The target is a bacterial protein containing a DUF4298 domain. Its binding site is mostly helical, with small and hydrophobic residues set among acidic side chains and arginines.

Target sequence: MTLSEIIQDIHGLEAELAQLEKRYGLLSADFYHLYKAGELEQSRDFIQWVGYYEAKLEREARYRQMMYAYLRDLRQRVGVEALRLVPQTVPTDG

The starting design is a 91-residue minibinder: MKKALKKLEKFADLFTKKFGRDNEDRIKLIDKRVKKYKKEYKKIKKKLKKKKKKSKKKKKLKKKEKQLEKEVEYFIEFLQSLSKILAKRLQ

Here is the predicted structure of the unmutated complex.
């Protein structure tokens, strides 16, 4: 699984989370704390919300592990200079 | 009730076959949730068998069973929706 694929999955999950956050006026992290406190009903929306948020957390953890490995390798090649992040290239003709 | 649990097991199996290589942690959580729903259902059925007379407790248990069935159906909907999200990057 590549970093780009993980980012794509996170974006799909975030789209679903954003709809729920807008509907209830509550950010997912705060919703999740309420869920962990054990007093939320098991509605359709809340079951979905928990599932999407946990799937996103799993992806973010994997992303961080891969990103740390990538940045460590990059820093070893660059040495003491400041790191530069390069935008993804636009597809070229040819 | 039993139909909903069979349906859940079917979709959990399909998710595992299609996405298992990249979703090991999520599959473990799905398996735990399926086991939890099955265990809760068995407990409710066992308590209902012990109640010989109509009572507030028997009505409360039947209400819990109906709510559990709704939760199982909602979780199936989640699995279907998650599958669609994960499948988009395969296009």
């Amino acid at each position: 699984m590549t970093l780009s694929e993980i980012i794509q999955d996170i974006h799909g999950l975030e789209a679903e989370l954003a709809q729920l956050e807008k509907r209830y006026g509550l950010l997912s992290a705060d919703f999740y704390h309420l869920y962990k406190a054990g007093e939320l009903e098991q509605s359709r929306d809340f079951i979905q919300w928990v599932g999407y948020y946990e799937a996103k957390l799993e992806r973010e953890a994997r992303y961080r592990q891969m990103m740390y490995a990538y940045l460590r390798d990059l820093r070893q090649r660059v040495g003491v200079e400041a790191l530069r992040l390069v935008p993804q290239t636009v597809p070229t003709d040819g | 009730m039993k139909k909903a649990l069979k349906k859940l097991e079917k979709f959990a199996d399909l998710f595992t076959k299609k996405f298992g290589r990249d979703n090991e942690d999520r599959i473990k959580l799905i398996d735990k949730r399926v086991k939890k729903y099955k265990k809760e259902y068995k407990k409710i059925k066992k308590k209902l068998k012990k109640k010989k007379k109509k009572s507030k407790k028997k009505k409360k248990l039947k209400k819990k069973e109906k709510q559990l069935e709704k939760e199982v159906e909602y979780f199936i909907e989640f699995l279907q929706s998650l599958s669609k999200i994960l499948a988009k990057r395969l296009q």

Every structure and every verdict on binding here comes from computational prediction, and none from measurement.

At the start, the binder's third helix makes most of the contacts. At one end, binder Glu71, Tyr74 and Glu77 meet the target's stretch from Gln42 to Gln48. In the middle, binder Phe78 covers target Gly51 and Tyr52, and further along, binder Ile85, Leu86 and Arg89 face the target's N-terminal helix. Arg26, on the binder's second helix, reaches target Glu54 and Glu58. Each variant is made from the best design so far and compared with it.

The first variant combines E71D and E77R, and predicted binding is far weaker. Beforehand, binder Glu71 rests against target Gln42 and Ile47, while binder Glu77 forms a salt bridge with target Arg44. The variant cannot be placed reliably on the target. Putting an arginine opposite another arginine plausibly turns attraction into repulsion, though the shorter side chain at position 71 may contribute.

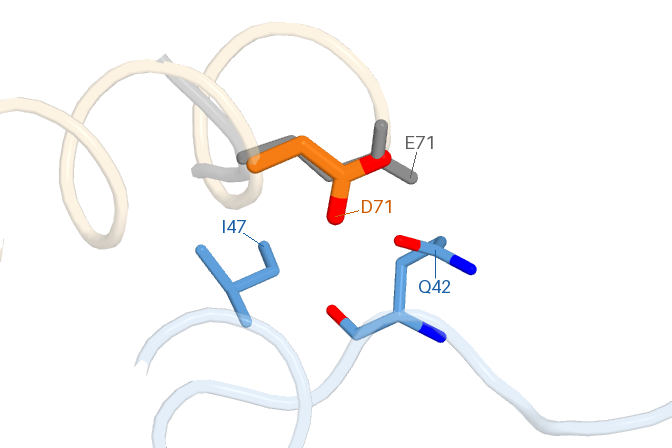
E71D, with the variant laid onto the earlier design's pose, shows the old side chain in gray, the new one in orange, and target Gln42 and Ile47 in blue. Each close-up shows one of several predicted models, with close polar atoms joined by dashes; the text follows the consensus of the predictions, so the two can differ.

With D25G, K51S and E71Q, the design ranks about the same, and the edits are not kept. Binder Gln71 touches target Gln42 and Ile47 just as the glutamate does, suggesting that the charge is dispensable. Binder position 25 only grazes target Glu58, and position 51 has no lasting contact.

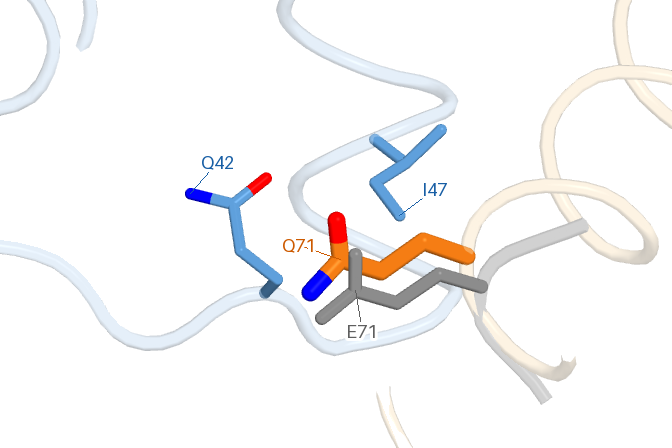
E71Q is shown beside target Gln42 and Ile47.

Together, R26K, I44K and L48K are predicted to destabilize the complex. Binder Arg26 lies against target Glu54 and Ala55 and pairs with target Glu54 and Glu58; afterwards, no trustworthy pose emerges. Lysine keeps the charge but lacks arginine's broad hydrogen-bonding group. The other edits replace hydrophobic residues away from the interface and might unsettle the binder's fold, so the cause remains open.

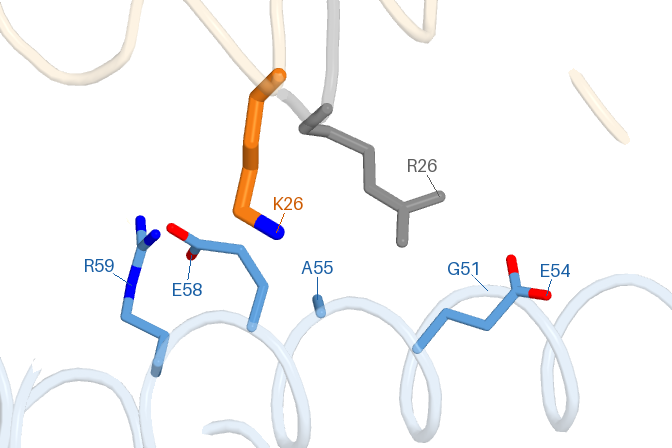
R26K appears near target Glu54, Ala55, Glu58 and Arg59.

Predicted affinity hardly moves with E77D and I85V, which are set aside. Binder Asp77 preserves the salt bridge to target Arg44. Binder Val85 still covers target Gly12 and Leu13, trading contact with target Tyr52 for Glu16. Binder Ser81 also loses target Tyr52, and binder Tyr74 its backbone hydrogen bond with target Gln48, yet shorter side chains of the same chemistry seem tolerable here.

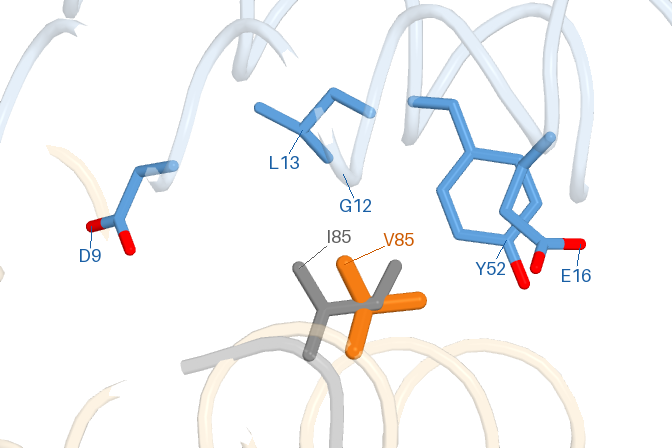
I85V is drawn with target Gly12, Leu13, Glu16 and Tyr52.

The variant carrying Y74K, E77V and F78Y ranks far lower. It has no dependable pose, so only the old contacts offer clues. The edits remove the aromatic ring that lies along target Ser43, Arg44 and Ile47, take away the acid paired with that arginine, and add a hydroxyl to the ring over target Gly51 and Tyr52. Any of these could be costly.

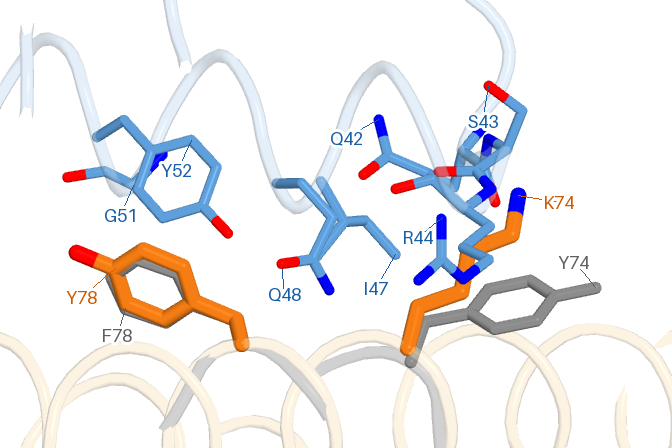
Y74K and F78Y are laid onto the earlier pose, near target Arg44, Ile47, Gly51 and Tyr52.

When L29Y, E71K and I85T are introduced, the modelled interaction gets weaker. Binder Lys71 keeps target Gln42 but loses Ile47, and binder Thr85 keeps target Gly12 and Leu13 but loses Tyr52. Binder Tyr29 merely brushes target Glu54. Valine at position 85 also gives up the tyrosine contact without an evident penalty, so threonine's polarity or one of the other edits is a likelier cause.

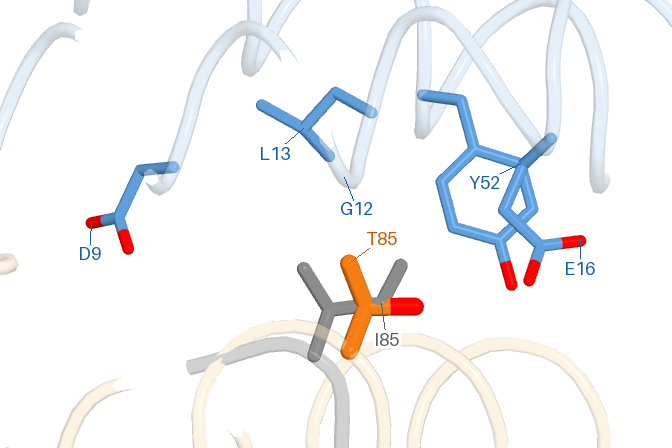
I85T is shown facing target Gly12, Leu13 and Tyr52.

Predicted affinity decreases with I27V and I30V. Neither position on the binder's second helix steadily touches the target, before or after. Even so, binder Arg26 loses its salt bridge to target Glu58, and binder Arg89 its packing against target Asp9. Removing a little hydrocarbon at each site may loosen the internal support that positions the interface.

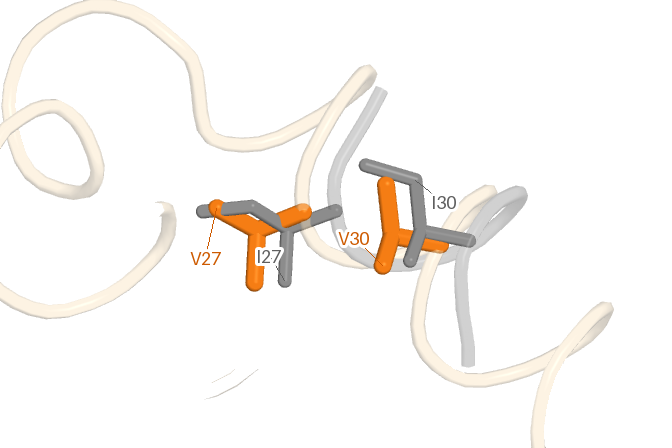
I27V and I30V are shown with no target residue close enough to draw.

Pairing E71K with Y74T makes predicted binding much weaker. The original binder residues both lean on target Ile47, and the variant's placement is too uncertain to read. Threonine probably cannot cover the surface that the tyrosine ring does, and it is a poorer helix former. Lysine at position 71 may add to the loss.

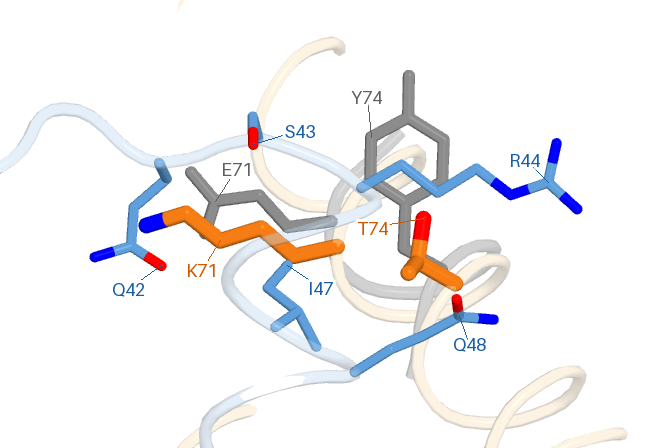
Y74T and E71K appear with target Gln42, Ser43, Arg44, Ile47 and Gln48.

With D25G and R89S, the modelled interaction gets stronger, and this becomes the best design so far. Binder Arg89 forms salt bridges with target Glu5 and Asp9, whereas Ser89 sits against target Gln8 and hydrogen-bonds to Asp9. Binder Gly25 only skims the target. Elsewhere, binder Phe75 gains contact with target Ile47, while binder Arg26 leaves its packing against target Glu54 and nears the like-charged target Arg59. A compact polar residue may let the helix settle differently, but neither edit is tested alone. Both are carried forward.

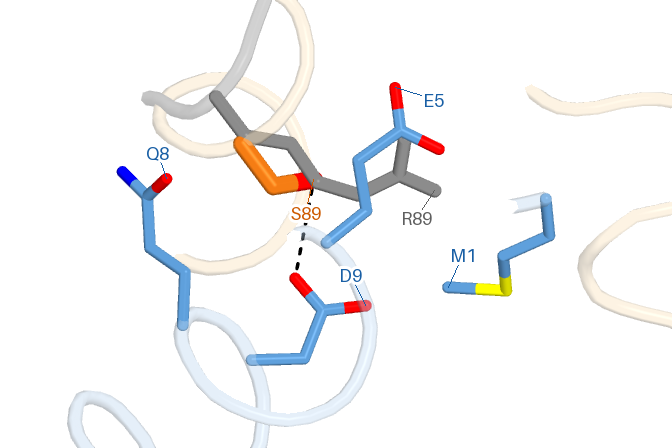
R89S is drawn beside target Met1, Glu5, Gln8 and Asp9.

Adding V34I and Y74W is predicted to destabilize the complex severely. Binder Tyr74 lies along target Ser43, Arg44 and Ile47, while binder Val34 has no steady target contact. No credible pose shows where the larger tryptophan goes. Added bulk at the interface or within the binder could be responsible.

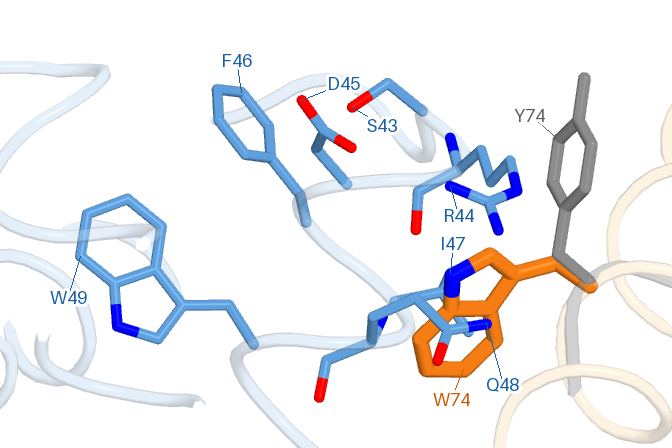
Y74W is laid onto the earlier pose, among target Ser43, Arg44, Ile47 and Gln48.

Y74W comes next with R21K and K51S, and the variant ranks far lower. The accompanying edits lie in binder loops and replace residues that make no lasting target contact. Again the binder cannot be confidently positioned. Suspicion falls on the shared tryptophan, although it has not been isolated.

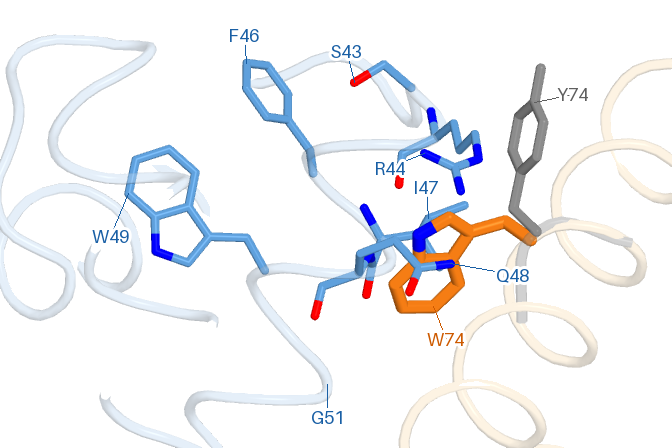
Y74W, overlaid on the earlier pose, is seen with target Arg44, Phe46, Ile47 and Trp49.

Predicted affinity decreases sharply for F11H with Y74W. Phe11, on the binder's first helix, does not steadily contact the target, so a polar histidine there might act through the fold. With no reliable pose, that effect cannot be separated from the change of ring beside target Arg44 and Ile47.

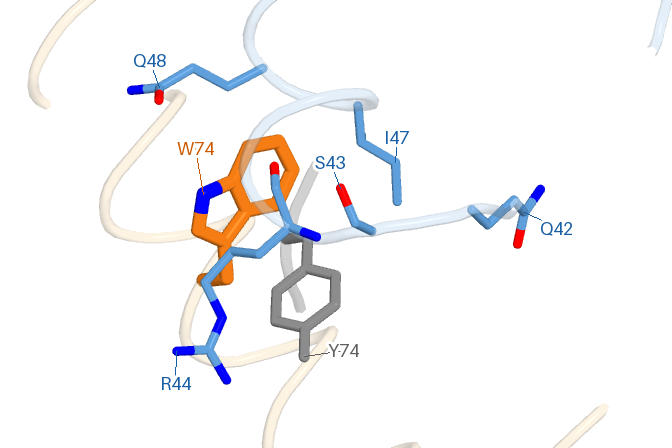
Y74W is shown next to target Gln42, Ser43, Arg44 and Ile47.

The modelled interaction gets much weaker with Y74E and S89G. The new contacts are unresolved. Glutamate might seem a good partner for target Arg44, but it lacks the flat packing surface of binder Tyr74. Glycine, meanwhile, makes the helix more flexible and replaces the serine that hydrogen-bonds to target Asp9.

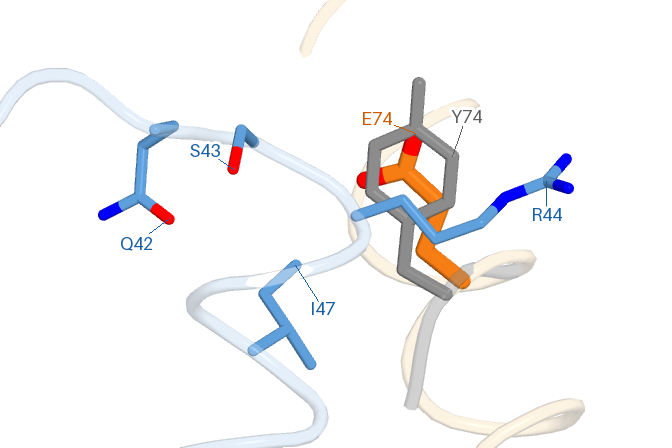
Y74E appears alongside target Ser43, Arg44 and Ile47.

For E77W, I85H and L86H, predicted binding is far weaker. The binder loses its acidic partner for target Arg44, along with the aliphatic side chains that meet target Gly12, Leu13 and Asp9, and no convincing pose remains. A rigid, polar histidine probably fits the glycine and leucine patch poorly, but the loss cannot be assigned to one edit.

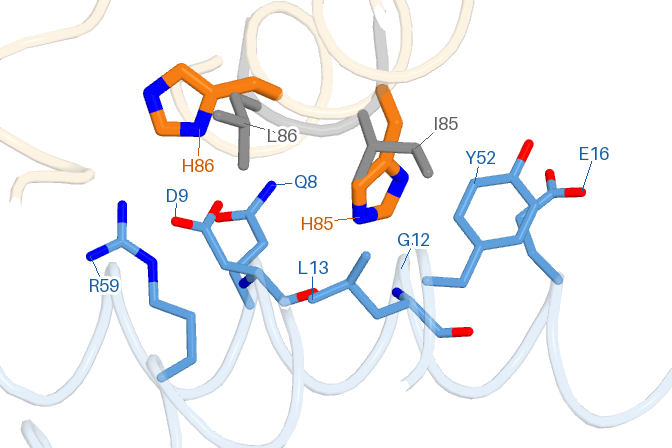
I85H and L86H are laid onto the earlier pose, near target Asp9, Gly12, Leu13 and Tyr52.

The combination of R26L, E71Q and Y74W is predicted to stabilize the complex, and all three edits pass into the best design so far. Before the change, binder Arg26 has a salt bridge to target Asp9 but sits close to the positive target Arg59. Leu26 instead nestles against target Ala55, Glu58 and Arg59. Charged residues have hydrocarbon stems, and leucine can plausibly use them without suffering repulsion.

Binder Gln71 and Trp74 retain their predecessors' contacts, which makes position 26 the likeliest source of the gain, though this is unproven. Notice that tryptophan now fits after appearing in three variants that rank far lower. Its effect may depend on the surrounding sequence, or its earlier companions may have caused those losses.

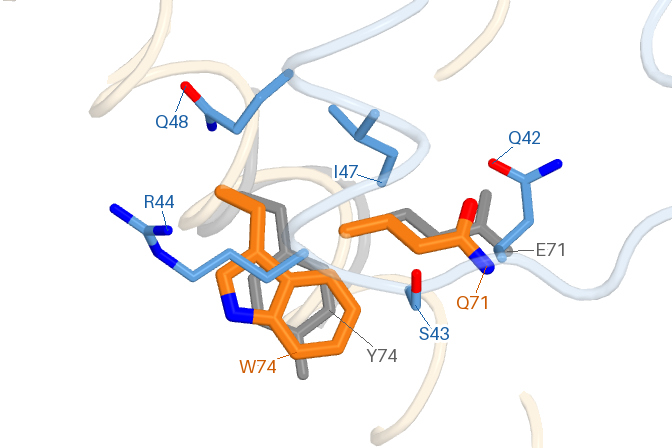
Y74W and E71Q are drawn with target Gln42, Ser43, Arg44, Ile47 and Gln48.

I85L and K88Y leave predicted affinity essentially unchanged and are not adopted. Binder Leu85 keeps target Gly12 and Leu13 and also reaches Asp9. Binder Tyr88 only grazes target Gln8, where Lys88 has a backbone hydrogen bond, and other losses include the salt bridge from binder Asp22 to target Arg62. Position 85 again appears to accept a different aliphatic residue.

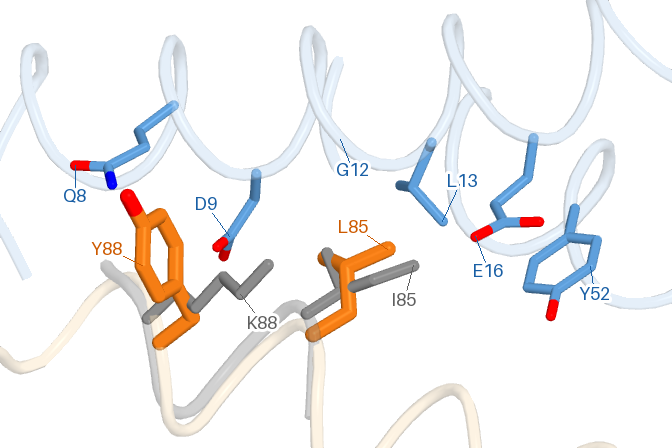
I85L and K88Y are shown with target Gln8, Asp9, Gly12 and Leu13.

A variant with Y37F, K70F and L86I ranks about level, so the best design so far stands. Binder Ile86 meets target Asp9 as leucine does. Binder position 37 loses a faint touch on target Ile47, and position 70 stays out of steady contact. A hydrogen bond from binder Arg33 to target Tyr35 disappears, which suggests it is not essential.

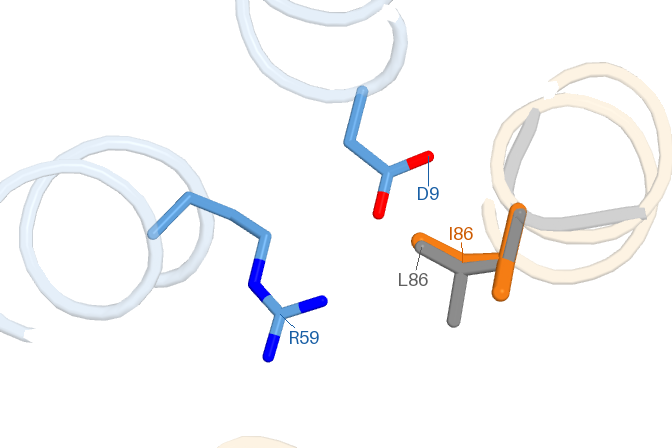
L86I appears near target Asp9 and Arg59.

F78Q and L90H bring a large decrease in predicted affinity. Binder Phe78 lies over target Gly51 and Tyr52, whereas binder Leu90 scarcely reaches target Glu5. Glycine has no side chain, so it leaves room on a helix for a broad hydrophobic ring. Replacing that ring with polar glutamine is the more plausible cause, although the variant yields no reliable pose to confirm it.

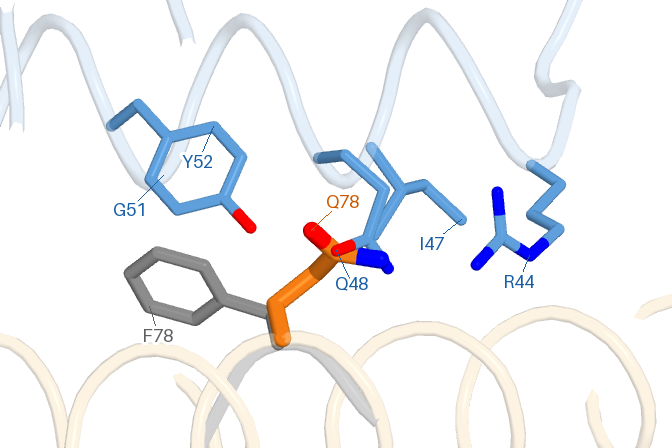
F78Q is laid onto the earlier pose, beside target Ile47, Gln48, Gly51 and Tyr52.

W74Y and S89R restore two starting residues, and predicted binding stays about the same, so neither is kept. Binder Tyr74 makes the same contacts as tryptophan. Binder Arg89 regains a salt bridge with target Asp9 but approaches target Arg59, and binder Lys88 loses its backbone hydrogen bond with target Gln8. Unless the edits offset each other, neither tryptophan nor serine is required in this setting.

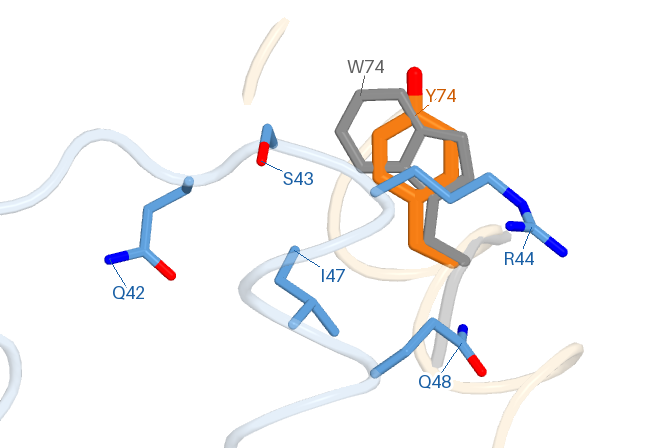
W74Y is shown against target Ser43, Arg44, Ile47 and Gln48.

The best design overall carries D25G, R26L, E71Q, Y74W and R89S. It ranks far higher than the start, and its interface is predicted with confidence.

Final sequence: MKKALKKLEKFADLFTKKFGRDNEGLIKLIDKRVKKYKKEYKKIKKKLKKKKKKSKKKKKLKKKEKQLEKQVEWFIEFLQSLSKILAKSLQ

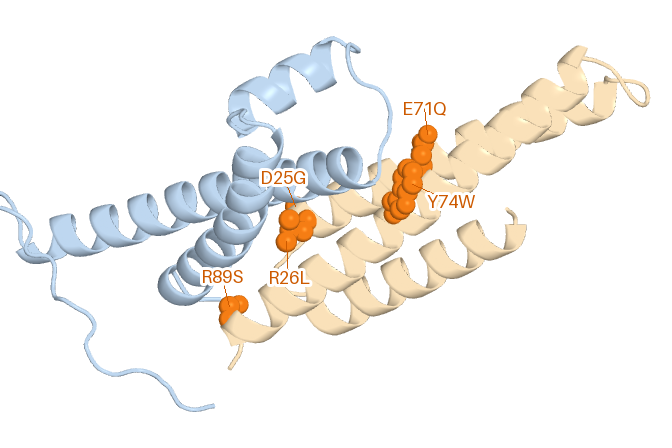
The whole final complex shows the target in pale blue, the binder in pale orange, and the side chains that differ from the start as orange spheres.

Against this target, the predictions favor a binder helix with a hydrophobic face and polar contacts at its margins. Binder position 74 suits an aromatic ring along target Ser43, Arg44 and Ile47, with tyrosine the safer choice and tryptophan accepted in only one of the combinations that introduce it. Phenylalanine at binder position 78 covers target Gly51 and Tyr52, and binder Phe75 adds packing against target Ile47. Binder position 85 takes isoleucine, leucine or valine over target Gly12 and Leu13, and position 86 takes leucine or isoleucine.

Around that face, the favored designs keep an acid at binder position 77 for target Arg44, glutamine or glutamate at position 71, and serine or arginine at position 89 for target Asp9. On the binder's second helix, leucine at position 26 appears to suit the surface around target Ala55 and Arg59.

The predictions disfavor variants with small or charged residues at binder position 74, more polar ones at 78 or 85, lysine at 71, or no acid at 77, though all these changes come bundled with others. They also favor preserving the binder's own hydrophobic residues, such as Ile27 and Ile30, which seem to support the interface without steadily touching the target.